Reading a nanobody interface with cytochrome c-551

The target is cytochrome c-551 from Halomonas, a heme protein of the electron-transfer kind.

Target sequence: MKTNSLMTGALAVFLLASASQSVFASAHERNLIRQHDCTKCHAISRPKEGPSLAEIAEKYRDDPDAVGTLYNHMTTETMVEVDGKEEAHKPIAIDDRAEVENLIRWILSH

Starting nanobody: QVQLQESGGGLVQPGGSLRLSCAASGSIFSRYTLGWYRQAPGKQREQVATISGSGRIKYADSVKGRFTISRDNAKNTVYLQMNSLKPEDTAVYYCNAMYAGRDFLVYESWGQGTQVTVSS

Predicted structure:
Amino acid sequence: MKTNSLMTGALAVFLLASASQSVFASAHERNLIRQHDCTKCHAISRPKEGPSLAEIAEKYRDDPDAVGTLYNHMTTETMVEVDGKEEAHKPIAIDDRAEVENLIRWILSH
Amino acid sequence: QVQLQESGGGLVQPGGSLRLSCAASGSIFSRYTLGWYRQAPGKQREQVATISGSGRIKYADSVKGRFTISRDNAKNTVYLQMNSLKPEDTAVYYCNAMYAGRDFLVYESWGQGTQVTVSS
């Protein structure tokens, strides 16, 4: 159900609401995280060398600065700890700020 | 958490130079990625220069060749040498420090900002 009846009532607009759901948005963002090697260390629900997307979303859920902070983290080499060692976090090679912010919002939706 | 305080801003004529300093408190300074960001009136804050804990440096295209970021870990200080200043460099400049901890949070701290005004 969801149908999201609201979405269907969205008169269409949006396109579709978006796509309903988000199926299309999820495909794009899943492609981006694979293309930019995020999935080497991050999975959707379980932790790997880095936290899962669900863990990231939980930790930032009530942080109004999350999008800005994560934007800086994702576009700059930041030092992170992996298995007790500091490692460099690879910056994402996307120049379009809005695209990076949309990816962050998708991550935070989990 | 690290505390940051900028200094060195001021009014300067086009073509002039300024050196910004940012003093940090905190015991893990060498692990932080440090940066300078700026915000002009009516615009979003933008990255100017960053230097990571591994020493990797990145500059915005608009400042390459004119600005130099450096850090002195022994003094817990990061610097921005700004040469060949232009009116479009006018902004409040903010020091930033960030590090991802074991809890998987990114700890980000900002200074209060120092004004740089480039004007005839």
């Amino acid at each position: 159900m969801k149908t999201n009846s609201l979405m269907t009532g969205a008169l269409a607009v949006f396109l579709l609401a978006s796509a309903s759901q988000s199926v299309f948005a999820s495909a794009h963002e899943r492609n981006l995280i694979r293309q930019h090697d995020c999935t080497k260390c991050h999975a959707i629900s379980r932790p790997k060398e880095g936290p899962s997307l669900a863990e990231i979303a939980e930790k930032y859920r009530d942080d109004p600065d999350a999008v800005g902070t994560l934007y800086n983290h994702m576009t700059t080499e930041t030092m992170v700890e992996v298995d007790g060692k500091e490692e460099a976090h690879k910056p994402i090679a996307i120049d379009d700020r809005a695209e990076v912010e949309n990816l962050i919002r998708w991550i935070l939706s989990h | 958490q690290v505390q940051l305080q900028e200094s060195g801003g001021g009014l300067v004529q086009p073509g002039g130079s300024l050196r910004l300093s940012c003093a940090a408190s905190g015991s893990i300074f060498s692990r932080y990625t440090l940066g300078w960001y700026r915000q002009a009136p009516g615009k979003q804050r933008e990255q100017v220069a960053t230097i990571s804990g591994s020493g990797r440096i990145k500059y915005a295209d608009s400042v390459k060749g004119r600005f130099t970021i450096s850090r002195d870990n022994a003094k817990n200080t990061v610097y921005l040498q700004m040469n060949s200043l232009k009116p479009e460099d006018t902004a409040v400049y903010y020091c930033n420090a960030m590090y991802a901890g074991r809890d998987f949070l990114v700890y980000e701290s900002w200074g209060q900002g120092t004004q740089v005004t480039v004007s005839s």

The site includes target helix residues K59, Y60, T69, N72 and H73, a loop carrying E77, and strands carrying M79, E81 and E86. Facing it are binder positions 31 and 33 in CDR1, 50 to 58 in CDR2, and 98 to 108 in CDR3, numbered sequentially along the chain.

All structures and binding changes here are computed, and none is confirmed by measurement. Mutations are always in the binder. Each variant is compared with the reference, the best design so far, which is initially the starting nanobody.

Q: What's the predicted binding outcome of R31->K, K58->N and R102->K?

A: A reduction. K31 loses the salt bridge to target E86, and the shorter N58 loses the hydrogen bond to the backbone of target T75. K102 gains a salt bridge to target E81, apparently too little to compensate.

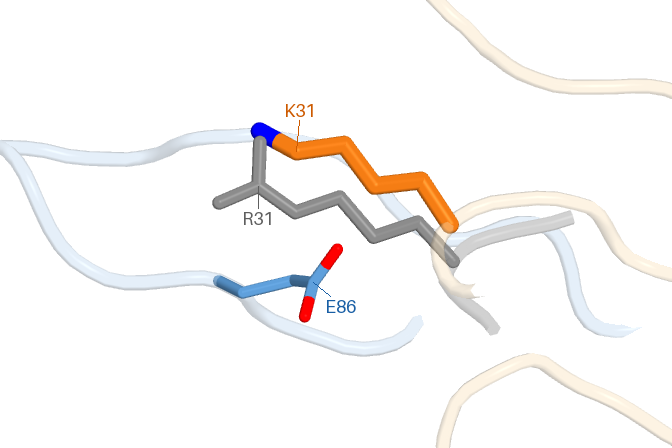
R31->K near target E86, with the old side chain gray, the new one orange and target residues blue. The close-ups each come from a single predicted structure, whose polar contacts are dashed; some don't hold up in repeat predictions, and the text doesn't count them.

Q: Would a variant with T33->H, Y99->H and L105->I be expected to outcompete the reference?

A: No, plausibly it would lose by far. H99 gives up contact with target M79, while I105 keeps its partners. The larger H33 presses against target T76, E77 and T78, and several CDR2 contacts disappear, suggesting crowding.

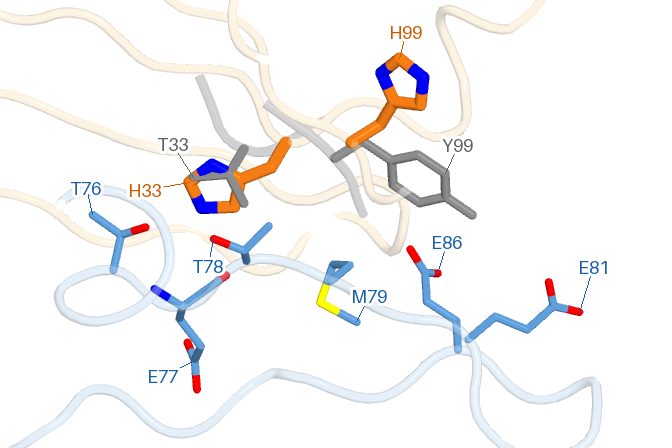
T33->H and Y99->H with target T76 to M79, E81 and E86.

Q: If you tried S52->Y and M98->F, what would you anticipate for binding?

A: A steep predicted decline, with no reliable placement on the target. Binder S52 hydrogen-bonds to target E77, and binder M98 nestles against target N72, H73 and T76. Rigid rings may not fit one or both spaces.

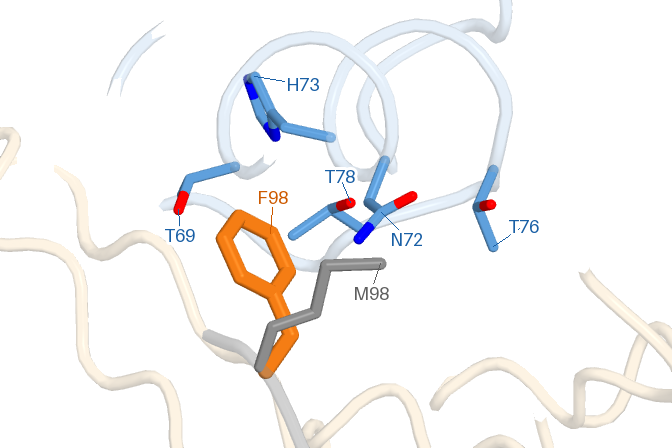
M98->F overlaid on the reference pose, near target N72, H73 and T76.

Q: Is predicted binding enhanced by S54->T, F104->Y and L105->M?

A: No, it is essentially unaltered, and the reference stays. T54 retains a hydroxyl and the hydrogen bond to target E77. Y104 still rests on target P51, and M105 on target K59 and Y60.

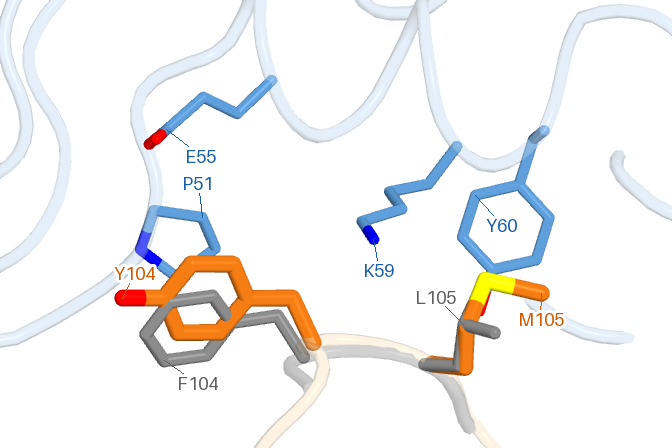
F104->Y and L105->M with target P51, E55, K59 and Y60.

Q: What's the modelled binding outcome of Y99->W, A100->I and E108->M?

A: A reduction. W99 leaves target M79. I100 touches more of the target but loses alanine's backbone hydrogen bond to that same methionine. Nonpolar M108 cannot reproduce glutamate's hydrogen bonds to target T69 and N72.

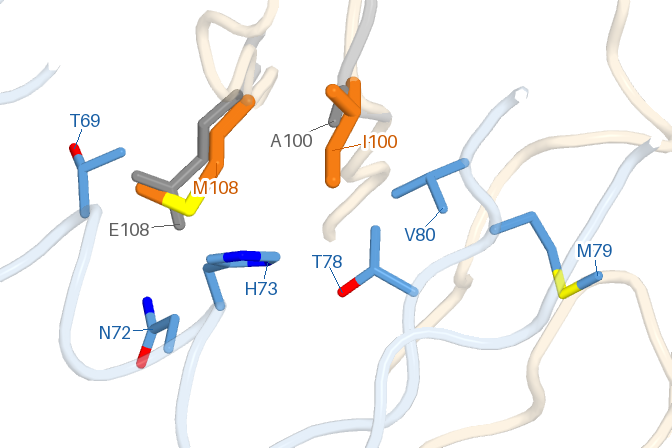
A100->I and E108->M with target T69, N72, H73 and T78 to V80.

Q: Would Y99->R with D103->P be expected to beat the reference?

A: No, it would plausibly lose badly. R99 only grazes target M79, where tyrosine lay against it. P103 loses the backbone hydrogen bond to target K59, perhaps because proline lacks an amide hydrogen and constrains the loop.

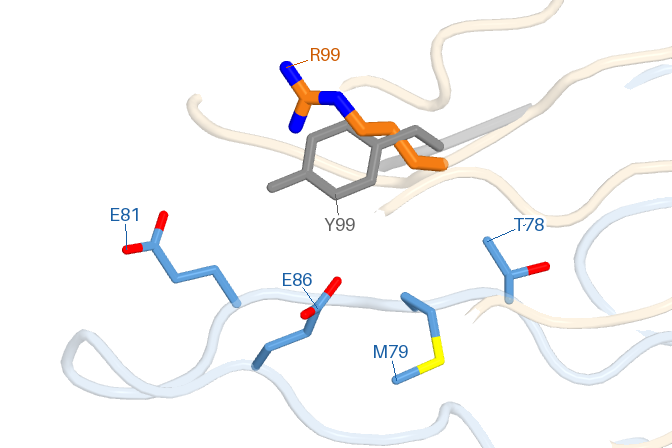
Y99->R with target T78, M79, E81 and E86.

Q: What would you anticipate from R56->Y and D103->V?

A: Essentially no change in predicted binding, so neither is kept. Y56 still touches target E77, without the salt bridge. V103 preserves the backbone bond to target K59, and binder A100 gains one to target E81. Neither original charge seems essential.

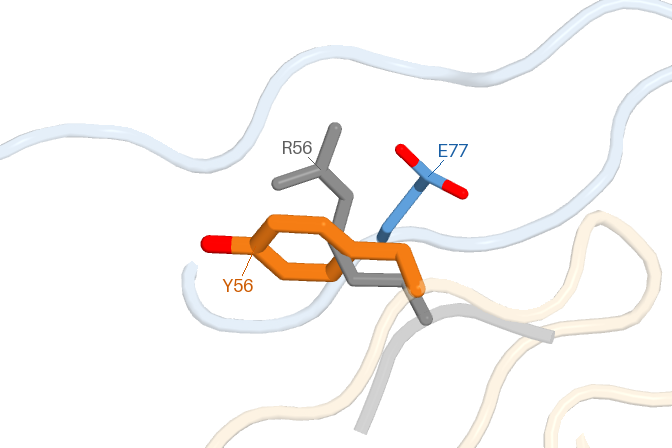
R56->Y beside target E77.

Q: Do T33->I, T50->D and G53->F enhance predicted binding?

A: No, it is greatly diminished, and the binding arrangement becomes uncertain. Isoleucine removes the hydroxyl with which binder T33 bonds to the backbone of target E77. Aspartate puts charge where threonine met target T76, and phenylalanine adds bulk near target M79. Any could be responsible.

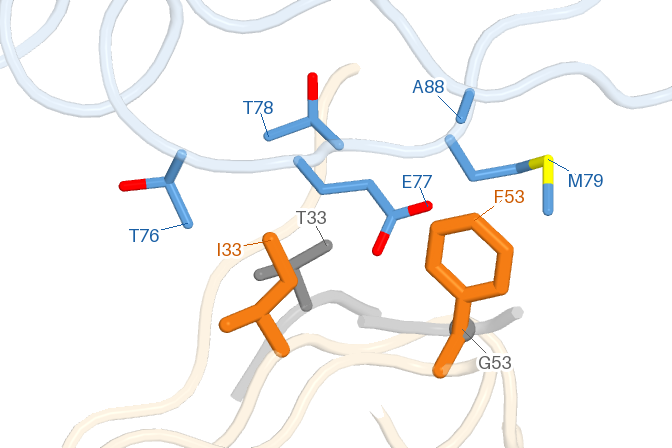
T33->I and G53->F with target T76 to M79 and A88.

Q: What's the predicted outcome of R31->L, G53->Y and E108->S?

A: Reduced binding. Y53 reaches target E77 through M79 and bonds to the backbone of target A88. However, L31 trades the salt bridge with target E86 for contact with target M79, and short S108 loses both of glutamate's hydrogen bonds. These polar losses may outweigh the added packing.

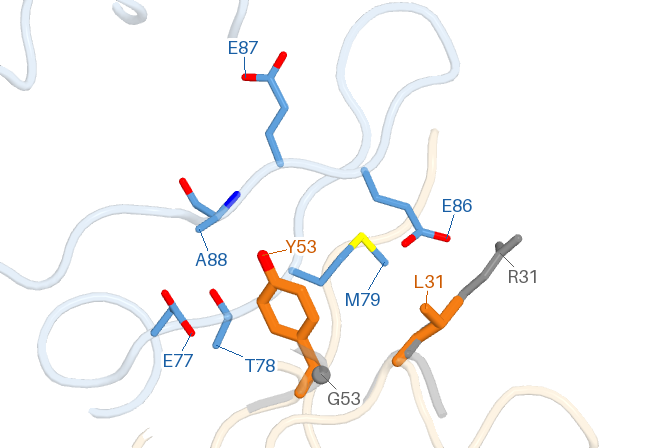
G53->Y and R31->L with target E77 to M79 and E86 to A88.

Q: Would T33->Y, G53->M and E108->V be expected to outcompete the reference?

A: No, plausibly they would fall far behind, and no dependable complex emerges. Tyrosine and methionine enlarge two small residues facing target E77 and M79, while valine removes the carboxylate that bonds to target T69 and N72.

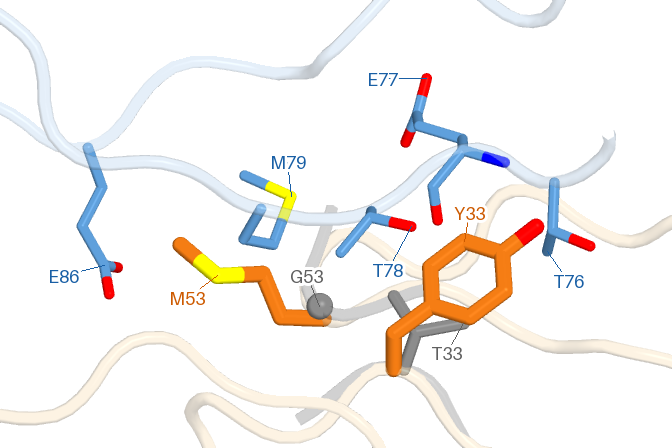
T33->Y and G53->M overlaid on the reference pose, near target T76 to M79 and E86.

Q: If you tried S54->R and V106->I, what would you anticipate?

A: An improvement in predicted binding, and this variant becomes the reference. R54 replaces serine's hydrogen bond to target E77 with a salt bridge, keeps contact with target M79 and reaches target A88. I106 keeps valine's backbone bond to target Y60 and its packing against target T69 and H73. Binder A100 loses its backbone bond to target M79. Arginine's charge and reach could explain the gain, though neither mutation is tested alone.

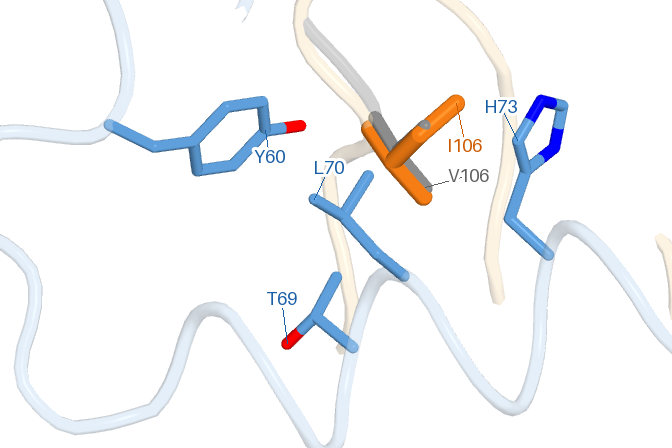
V106->I among target Y60, T69, L70 and H73.

Q: Is predicted binding enhanced by S52->G, R56->E and D103->N?

A: No, it is sharply diminished. G52 loses the hydrogen bond to target E77, and E56 puts a negative charge beside that glutamate. Binder R54 loses its salt bridge, and N103 its backbone bond to target K59. New backbone bonds to target E77 seem insufficient against probable repulsion.

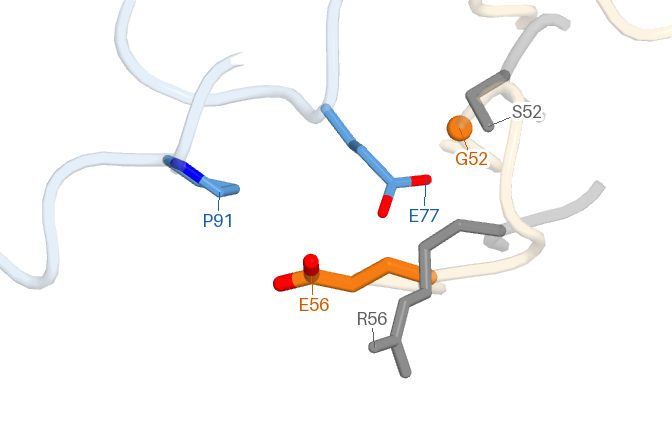
R56->E and S52->G with target E77 and P91.

Q: What's the computed binding outcome of R102->F, F104->I and L105->I?

A: A reduction. F102 cannot make the salt bridge that arginine forms with target E81 in the current reference. I104 gains contacts with target E55, K59 and Y60, but I105 largely withdraws from the latter two, so the gain may be offset.

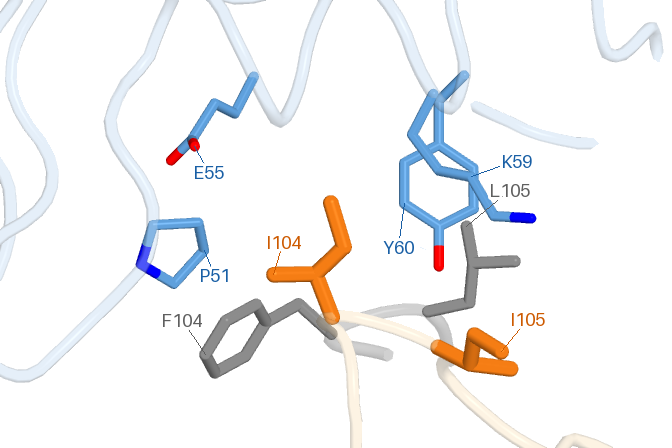
F104->I and L105->I with target P51, E55, K59 and Y60.

Q: Would R31->Q, M98->Y and Y99->D be expected to beat the reference?

A: No, they would plausibly lose heavily, with no trustworthy pose. Binder R31 and Y99 only skim the target in this reference, whereas binder M98 sits against target N72 and H73. That casts suspicion on a second aromatic at 98, without isolating it.

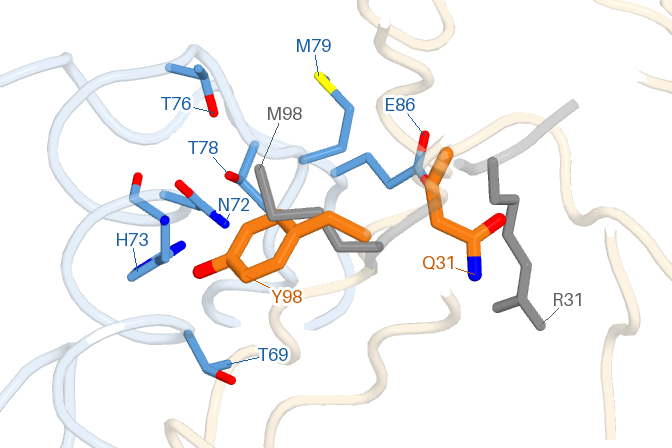
M98->Y and R31->Q overlaid on the reference pose, near target N72, H73, M79 and E86.

Q: What would you anticipate from G53->R, F104->Y and I106->F?

A: A large predicted decline in binding. R53 gains a salt bridge to target E86, and Y104 stays on target P51. But F106 loses contact with target T69 and the whole binder shifts, suggesting that added bulk at 53 or 106 is hard to accommodate.

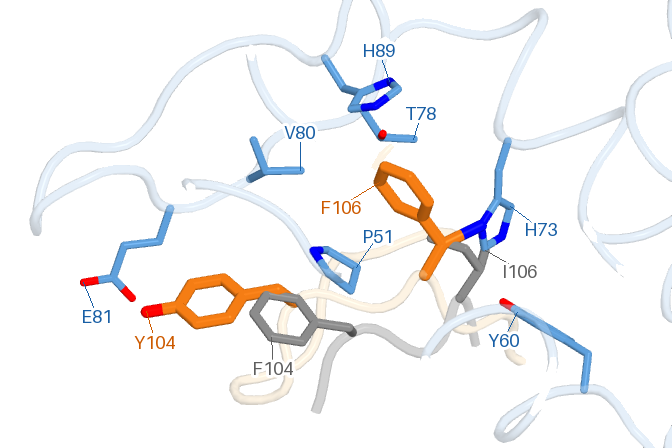
I106->F and F104->Y with target P51, Y60, H73 and nearby residues.

Q: Do S52->R, G53->F and I106->T enhance predicted binding?

A: No, it is much diminished, and the nanobody's placement is unclear. Two large side chains replace small ones near target E77 and M79, removing serine's hydrogen bond. Threonine also offers less nonpolar surface to target T69 and H73.

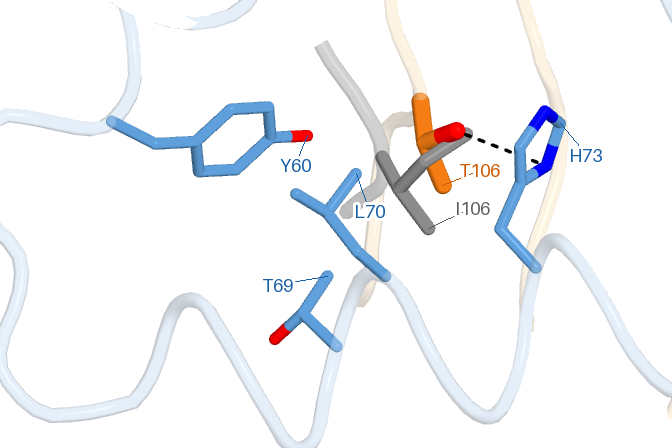
I106->T with target Y60, T69, L70 and H73.

Q: What's the predicted binding outcome of F104->L and E108->R?

A: A large reduction. L104 still touches target P51. R108 keeps a hydrogen bond to target T69 and finds a salt bridge with target D65, but drops the bond to target N72. Framework R45 of the binder loses its backbone bond to target R97. These changes hardly explain so large a fall.

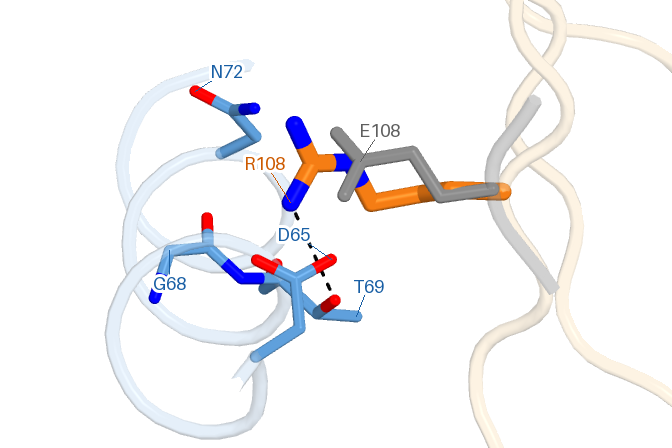
E108->R with target D65, G68, T69 and N72.

Q: Would M98->I, A100->V and F104->W be expected to outcompete the reference?

A: Yes, plausibly they would, and all three are kept. I98 holds methionine's contacts with target N72 and H73. V100 stays against target V80 and restores the backbone bond to target M79. W104 spreads beyond target P51 to P47 and G50, a loop surface that may suit a broad ring. Binder R31 also gains a salt bridge to target E81, and binder I106 reaches target L70. The credit belongs to the combination.

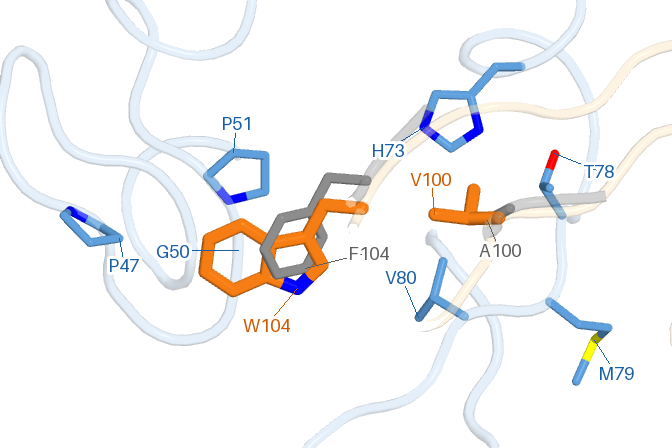
F104->W and A100->V with target P47, G50, P51, H73 and T78 to V80.

The best design overall carries S54->R, M98->I, A100->V, F104->W and V106->I. Its interface is confidently modelled, and it is predicted to bind better than the start.

Final nanobody: QVQLQESGGGLVQPGGSLRLSCAASGSIFSRYTLGWYRQAPGKQREQVATISGRGRIKYADSVKGRFTISRDNAKNTVYLQMNSLKPEDTAVYYCNAIYVGRDWLIYESWGQGTQVTVSS

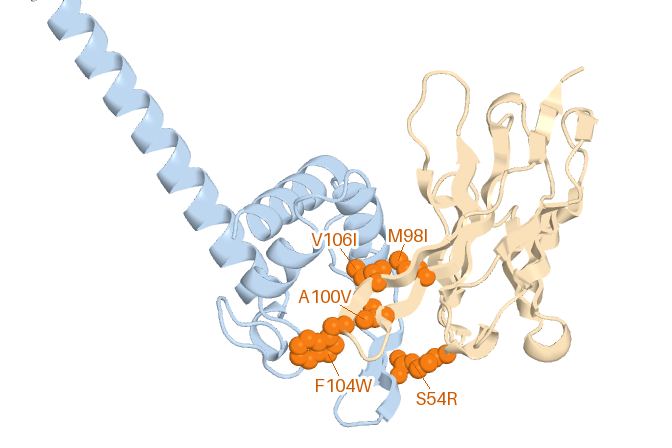
The final complex, with the target pale blue, the binder pale orange and side chains changed from the start as orange spheres.

What does this target want? Mutations always came in groups, so preferences at single positions remain inferences. Around target E77, the predictions favor small hydroxyl residues at binder 33 and 52, glycine at 53 and arginine at 54. Binder R31 and R102 complement target E81 and E86, while binder K58 bonds to the backbone of target T75.

In CDR3, they favor moderate aliphatic side chains, with isoleucine at 98 and 106 against target H73 and valine at 100 against target V80. They also favor tryptophan at 104 over the target P51 loop, and glutamate at 108 for hydrogen bonds to target T69 and N72.

They disfavor bulk at binder 33, 52 and 53, aromatics at 98 and 106, proline at 103, negative charge beside target E77, and replacing binder Y99 or E108. Extra contacts alone are a poor guide, since they often accompany the loss of existing hydrogen bonds or salt bridges.